The target is a YCII-related domain-containing protein.

Target sequence: MKFLCQVWLDETVMQALSEAERRTLDRQSLAYDRELAERGHLVLASPLAAPETGLTLRVRNGELSTTDGPFAETREHLGGFLLLETRDLSEAVQIASRVPIARYGSIEVRALTDIPVHDGPETDHAAGGAALPLEGR

Starting binder sequence: MDLREEIYDYFDRVDERGFIDPIARNYYEGRKSLILAMIENNADEDEIRSSFDSMMEILEEIFEEEEEAQAAAQ

The two are predicted to dock like this:
Amino acid sequence: MKFLCQVWLDETVMQALSEAERRTLDRQSLAYDRELAERGHLVLASPLAAPETGLTLRVRNGELSTTDGPFAETREHLGGFLLLETRDLSEAVQIASRVPIARYGSIEVRALTDIPVHDGPETDHAAGGAALPLEGR
Amino acid sequence: MDLREEIYDYFDRVDERGFIDPIARNYYEGRKSLILAMIENNADEDEIRSSFDSMMEILEEIFEEEEEAQAAAQ
Repeated sequence: MKFLCQVWLDETVMQALSEAERRTLDRQSLAYDRELAERGHLVLASPLAAPETGLTLRVRNGELSTTDGPFAETREHLGGFLLLETRDLSEAVQIASRVPIARYGSIEVRALTDIPVHDGPETDHAAGGAALPLEGR
Repeated sequence: MDLREEIYDYFDRVDERGFIDPIARNYYEGRKSLILAMIENNADEDEIRSSFDSMMEILEEIFEEEEEAQAAAQ
């Protein structure tokens, strides 16, 4: 099963780290990500750019509106993510609890849904005998 | 050399070198994105220098490890 782990960081706590502490944290994070990849648990992980560099957009009645920054203004900001492959939520939580940066923020763990994918071309739900592709050529 | 030119030149060299370890590559791409955003937002030059130097220290350790591993395989 796949789980999205969102890493939320407290900027005040992060800014209190010395440069040496930051480098140690980076080394520990690299080593842990390598361990997870070797064990087949790491699908993808990435830090995110600063939240103020992002945009929140909304479309209503064909009208686009944008706001600088993240959707929600919170004490912690979203600093990165991991996408894990694990057996269940319990294993995902155990793995997430060992992420080195977790002690400086919060990790939100949530399963990806199993979205049905068309592996077979003509066995869809529409009607028996419909042969047309999904995009309606 | 201007700090921005030094940083851009370093990024070009790292991009050309590449990485053996995809985890190390992801680390680099994340730090590169952060530093480029600091430059774009005209952050204080001392802060940009500090962030850049910190990333370089980690990358040079990674590069040394990769080179040692290749030498040992001969």

Every structure and binding outcome described here is a computational prediction rather than a measurement.

The first variant changes binder residues Ile23 to Val, Asn26 to Gln and Asn41 to His, all in helix 2. In the starting design, Ile23 rests against target Asp33 and Arg34, while Asn26 and Asn41 only graze target Ala45 and Thr53, respectively. The combination is computed to be strongly favorable and becomes the parent, the design on which further mutations are made and judged. Val23 keeps the same partners, His41 lies against target Thr53, and Gln26 contacts target Leu44 and Ala45, hydrogen bonding to the Ala45 backbone. The longer glutamine probably reaches a strand that asparagine cannot, although the mutations' separate contributions are unknown.

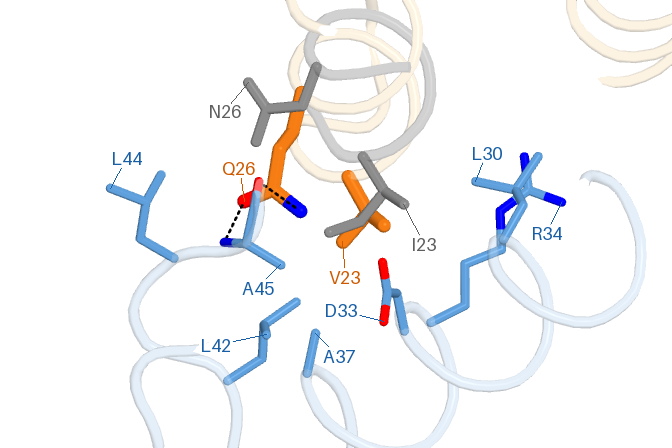
Binder Ile23 to Val and Asn26 to Gln, with old side chains in gray, new ones in orange, and target residues including Asp33, Arg34, Leu44 and Ala45 in blue. Throughout, dashed lines are the polar contacts of just the one model drawn; a bond that most other predictions lack is treated as absent in the text.

Binder Val23 is next returned to Ile, together with Ala24 to Leu. Val23 contacts target Asp33 and Arg34, and Ala24 brushes target Leu30 and Arg34. This pair is computed to be strongly unfavorable. Ile23 additionally reaches target Ala37, but binder Gln26 loses its packing against target Ala45, and binder Tyr27 trades target Asp26, hydrogen bond included, for Leu30. The added bulk may displace helix 2.

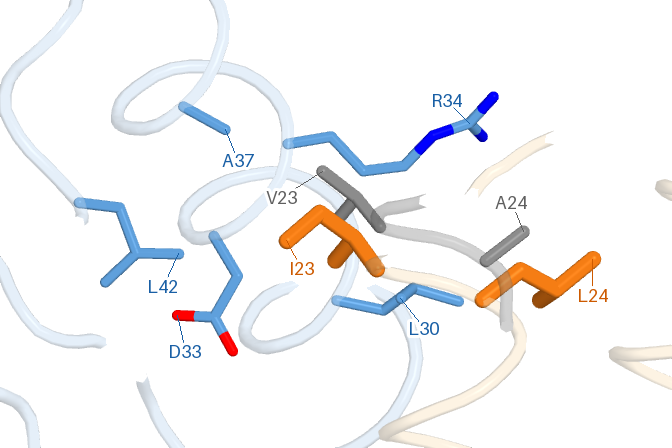
Binder Val23 to Ile and Ala24 to Leu, beside target Leu30, Asp33, Arg34 and Ala37.

In binder helix 3, Asp53, which has no consistent target contact, is mutated to Asn. The computed effect is neutral, and the parent is retained. Asn53 also finds no steady partner, suggesting that this charge matters little to the interface.

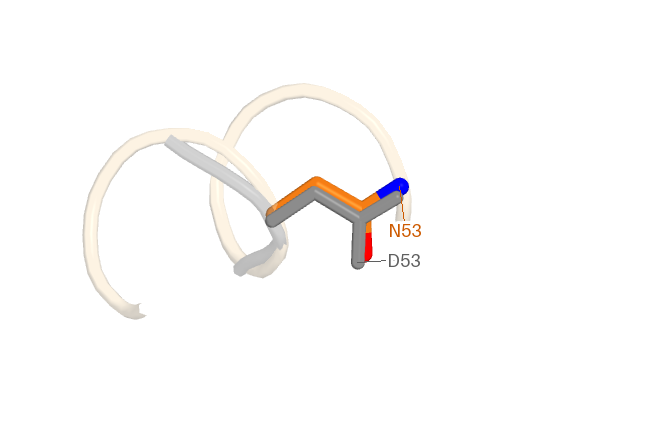
Binder Asp53 to Asn, with no target residue near enough to be drawn.

Another variant pairs binder Ala37 to Ile with Ile58 to Glu. Ala37 scarcely reaches target Ala49, whereas Ile58 sits against target Asp26 and Arg27. The outcome is computed to be highly unfavorable, with no reliable binding pose. Glu58 would put a negative charge beside target Asp26, a plausible penalty, though crowding by Ile37 could also contribute.

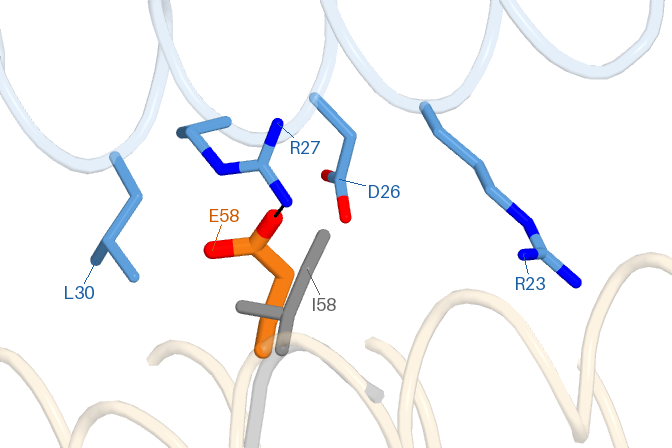
Binder Ile58 to Glu, with target Arg23, Asp26, Arg27 and Leu30.

Binder Ala24 to Glu, Arg31 to Gly and Ile58 to Val are then tested together. Ala24 lies just within reach of target Leu30 and Arg34, Arg31 forms a salt bridge with target Asp26, and Ile58 contacts target Asp26 and Arg27. The set is computed to be strongly unfavorable, and the binder cannot be placed with confidence. Glycine cannot form the salt bridge and tends to destabilize helices, while valine offers less packing surface, so several losses may be compounded.

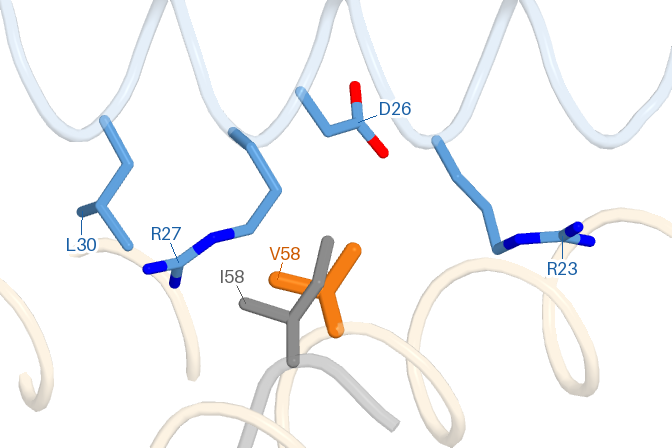
Binder Ile58 to Val, near target Arg23, Asp26, Arg27 and Leu30.

The next variant carries binder Gln26 to Val, Leu34 to Met and Ser50 to Leu. Gln26 engages target Leu44 and Ala45, Leu34 covers target Pro47, Leu48 and Ala49, and Ser50 hydrogen bonds to target Glu19. These mutations are computed to be very unfavorable. Val26 touches target Ser46 instead, Met34 has no persistent contact, and Leu50 rests on target Glu19 without a hydrogen bond. Weaker engagement of the target strand and the loss of polar pairing are likely causes.

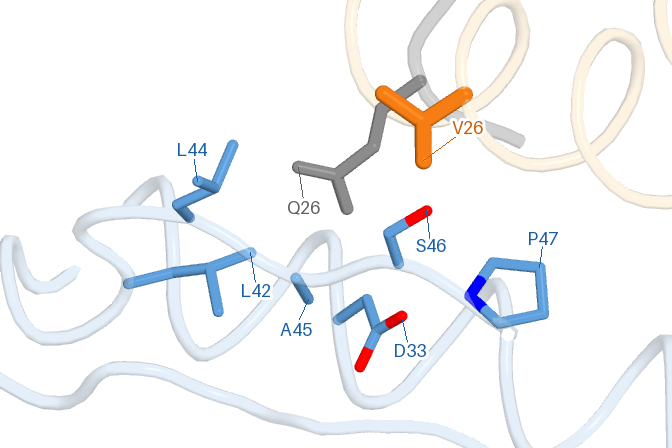
Binder Gln26 to Val, facing target Leu44, Ala45, Ser46 and Pro47.

Binder Val23 to Leu is combined with Glu65 to Ala. Val23 lies against target Asp33 and Arg34, and Glu65 forms a salt bridge with that same arginine. The result is computed to be strongly unfavorable, leaving the pose uncertain. Alanine removes a countercharge to the arginine, and leucine may fit poorly where valine sits; either could be responsible.

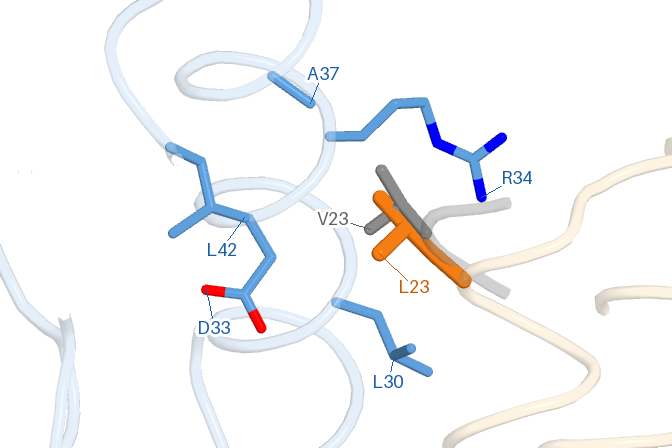
Binder Val23 to Leu, with target Leu30, Asp33, Arg34 and Ala37.

Binder Ser54, which contacts target Arg23, is mutated to Val. Computed to be favorable, this variant becomes the parent. Val54 touches target Glu19, Arg22 and Arg23, and binder Asp53's neighbor one turn along the helix, Glu57, gains packing against target Arg23. Although these target residues have charged tips, their hydrocarbon stems probably provide a good seat for a small nonpolar side chain.

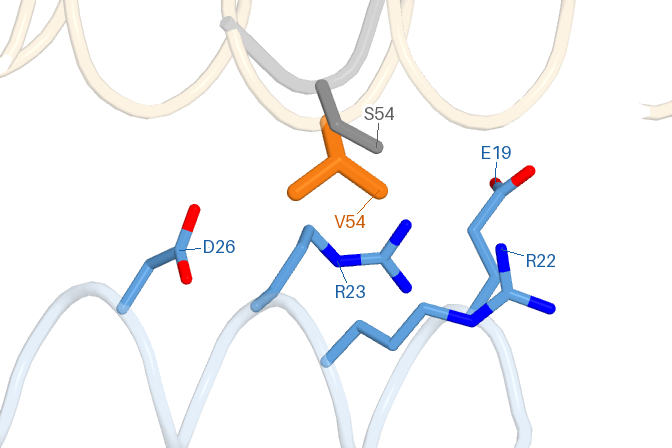
Binder Ser54 to Val, among target Glu19, Arg22, Arg23 and Asp26.

Further along helix 3, a variant introduces binder Glu57 to Ala, Glu61 to Leu and Ile62 to Met. Glu57 forms salt bridges with target Arg23 and Arg27, Glu61 also pairs with Arg27, and Ile62 contacts target Leu30. The change is computed to be highly unfavorable, and no dependable pose emerges. Depriving the target arginines of their acidic partners is a likely cause, though the methionine's role is unresolved.

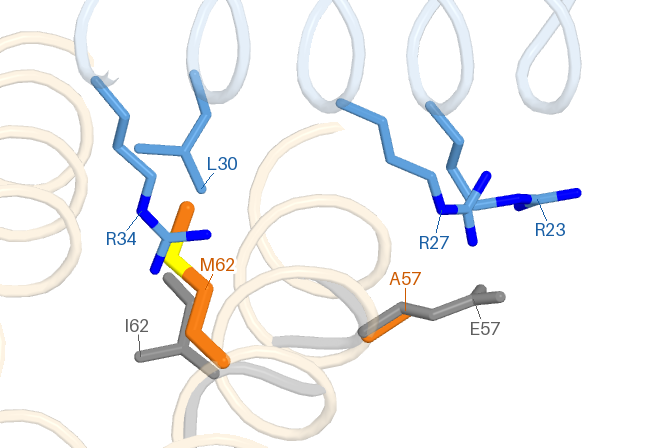
Binder Glu57 to Ala and Ile62 to Met, superimposed on the parent's pose, with target Arg23, Arg27, Leu30 and Arg34.

Binder Gln26 to His, Tyr27 to Ile and Ile58 to Leu follow. In the parent, Gln26 meets target Leu44 and Ala45, Tyr27 hydrogen bonds to target Asp26, and Ile58 lies on target Asp26 and Arg27. Together they are computed to be strongly unfavorable. The binder shifts: His26 keeps only target Leu44, Ile27 takes over target Asp33 and Arg34 from binder Val23, and Leu58 moves to target Leu30. Binder Asp21 loses its salt bridge to target Arg34, while binder Asp53 gains one to target Arg23. The lost hydrogen bonds may have helped hold helix 2 in register.

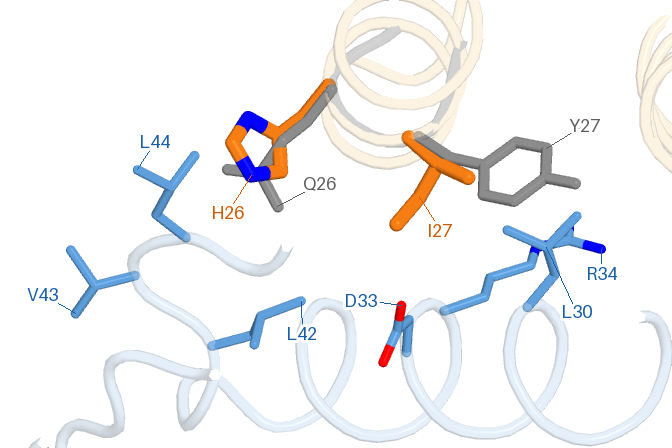
Binder Gln26 to His and Tyr27 to Ile, with the parent superimposed on the variant's pose, near target Leu30, Asp33, Arg34 and Leu44.

Binder Gly30, in marginal contact with target Ser46 and Pro47, is changed to Asp. The mutation is computed to be unfavorable. Asp30 meets target Pro47, but binder Gln26 loses both its packing against target Leu44 and Ala45 and its backbone hydrogen bond. A side chain here appears to hold the helix away from the strand.

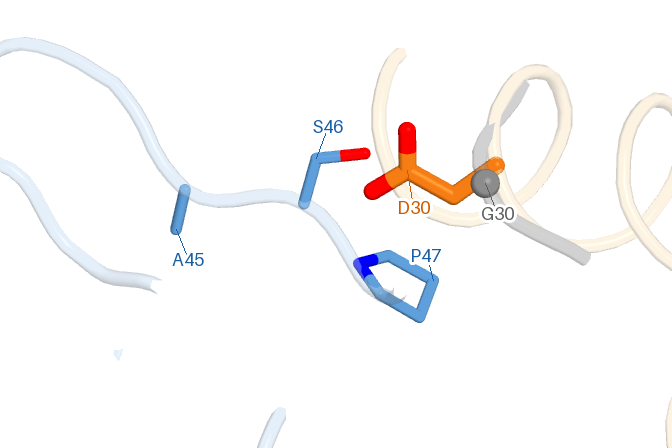
Binder Gly30 to Asp, opposite target Ala45, Ser46 and Pro47.

Binder Tyr27 to Pro is tested with Glu65 to Arg. Tyr27 rests against and hydrogen bonds to target Asp26, and Glu65 pairs with target Arg34. The variant is computed to be very unfavorable and yields no trustworthy pose. Proline likely distorts helix 2 as well as removing the hydrogen bond, and Arg65 may repel the target arginine.

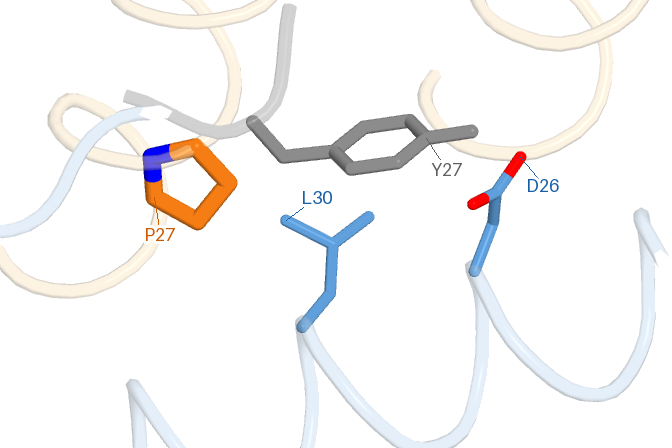
Binder Tyr27 to Pro, beside target Asp26 and Leu30.

Another variant makes binder Val54 to Ala and Glu57 to Val. Val54 contacts target Glu19, Arg22 and Arg23, while Glu57 bridges target Arg23 and Arg27. The computed effect is strongly unfavorable. Each new residue touches only target Arg23, and binder Gln26 loses contact with target Leu44. Reduced packing and the missing salt bridges probably both contribute.

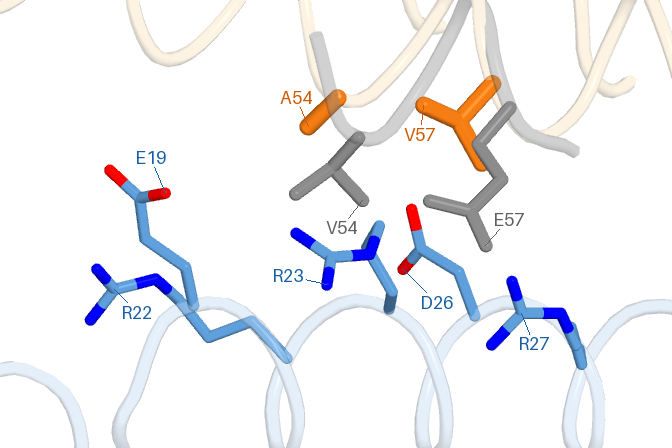
Binder Val54 to Ala and Glu57 to Val, with target Glu19, Arg22, Arg23 and Arg27.

Binder Asp21 to Tyr accompanies Gly30 to Phe. Asp21, in a loop, forms a salt bridge with target Arg34, and Gly30 skims target Ser46 and Pro47. This pairing is computed to be highly unfavorable. Tyr21 lies against the arginine without balancing its charge. Phe30 takes target Pro47 from binder Leu34, and binder Gln26 loses its packing against target Leu44 and Ala45. As with aspartate, this suggests there is little room at binder position 30, although the lost salt bridge may share the blame.

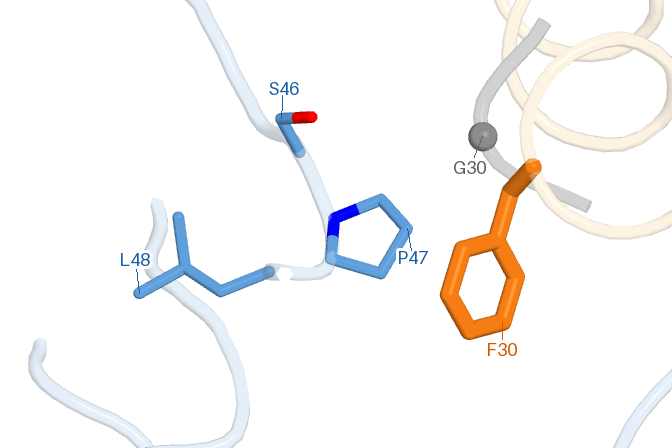
Binder Gly30 to Phe, facing target Ser46, Pro47 and Leu48.

Binder Leu34 to Val and Glu57 to Asp each shorten a side chain. Leu34 spans target Pro47, Leu48 and Ala49, and Glu57 pairs with target Arg23 and Arg27. The variant is computed to be favorable, and both mutations pass into the parent. Val34 contacts only target Pro47, Asp57 keeps its packing and salt bridge with target Arg23 alone, and binder Ile58 gains contact with that arginine. Shorter side chains may let the helices settle better, but the contacts do not clearly explain the gain.

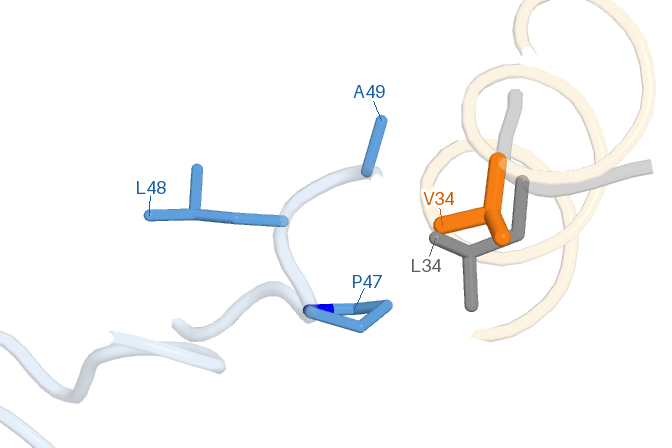
Binder Leu34 to Val, beside target Pro47, Leu48 and Ala49.

The next variant combines binder Arg31 to Ile, Val34 to Ile and Glu61 to Leu. Arg31 and Glu61 form salt bridges with target Asp26 and Arg27, respectively, and Val34 sits on target Pro47. It is computed to be strongly unfavorable, with no well-defined placement on the target. The nonpolar replacements cannot preserve either salt bridge, which probably matters, though the larger Ile34 may also interfere.

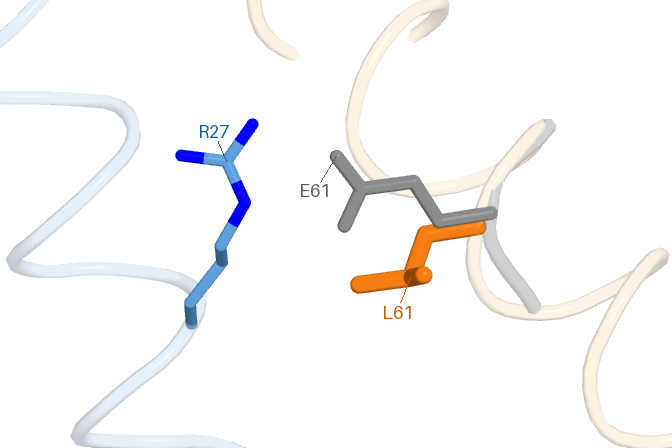
Binder Glu61 to Leu, superimposed on the parent's pose, with target Arg27.

Binder Val54, which contacts target Glu19, Arg22 and Arg23, is mutated to Ala on its own. The change is computed to be unfavorable. Ala54 hardly reaches target Arg23, binder Ser50 and Ile58 lose packing against target Glu19 and Arg23, respectively, and binder Arg31 loses its salt bridge to target Asp26. Since valine is also preferred to serine, its branched nonpolar bulk seems to fill this site and steady the neighboring contacts.

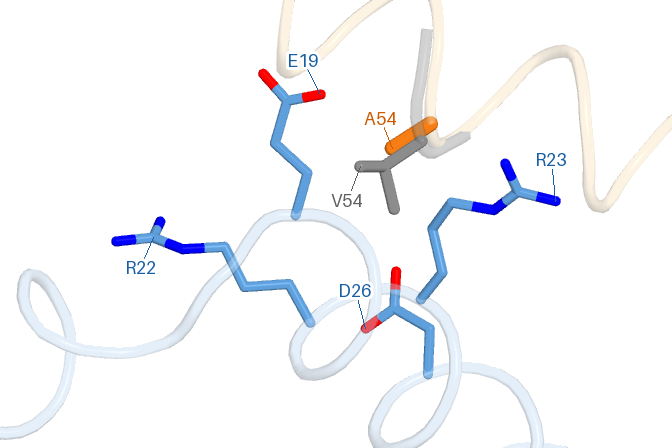
Binder Val54 to Ala, among target Glu19, Arg22, Arg23 and Asp26.

The best design overall carries Ile23 to Val, Asn26 to Gln, Leu34 to Val, Asn41 to His, Ser54 to Val and Glu57 to Asp. It is computed to be far more favorable than the starting binder, and its interface is predicted with confidence.

Final binder sequence: MDLREEIYDYFDRVDERGFIDPVARQYYEGRKSVILAMIEHNADEDEIRSSFDVMMDILEEIFEEEEEAQAAAQ

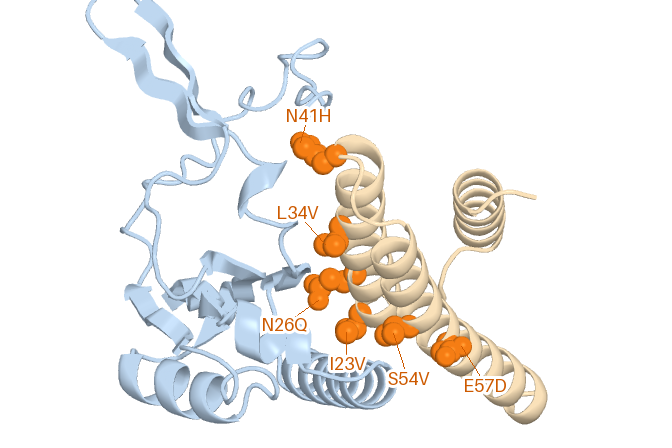
The whole final complex, with the target in pale blue, the binder in pale orange and side chains that differ from the start as orange spheres.

Along the target helix running from Glu19 to Ala37, the predictions favor complementary charges: binder Asp21 and Glu65 for target Arg34, binder Asp57 for target Arg23, binder Glu61 for target Arg27, and binder Arg31 for target Asp26. Binder Tyr27 and Ser50 add hydrogen bonds to target Asp26 and Glu19. Between these polar contacts, branched nonpolar residues are favored, with binder Val23, Val54 and Ile58 against the target's charged residues and binder Ile62 against target Leu30. Toward the target strand and beyond it, the preferred binder has Gln26 to reach the backbone of target Ala45, Gly30 to leave room, a compact Val34 on target Pro47, and His41 on target Thr53.

The predictions disfavor adding bulk at binder positions 23, 24 and 30, shrinking Val54, placing an acid at position 58, putting proline in helix 2, and giving up salt bridges or hydrogen bonds for nonpolar contact. Of these preferences, only those at binder positions 30 and 54 rest on single mutations; the others are inferred from mutations made together.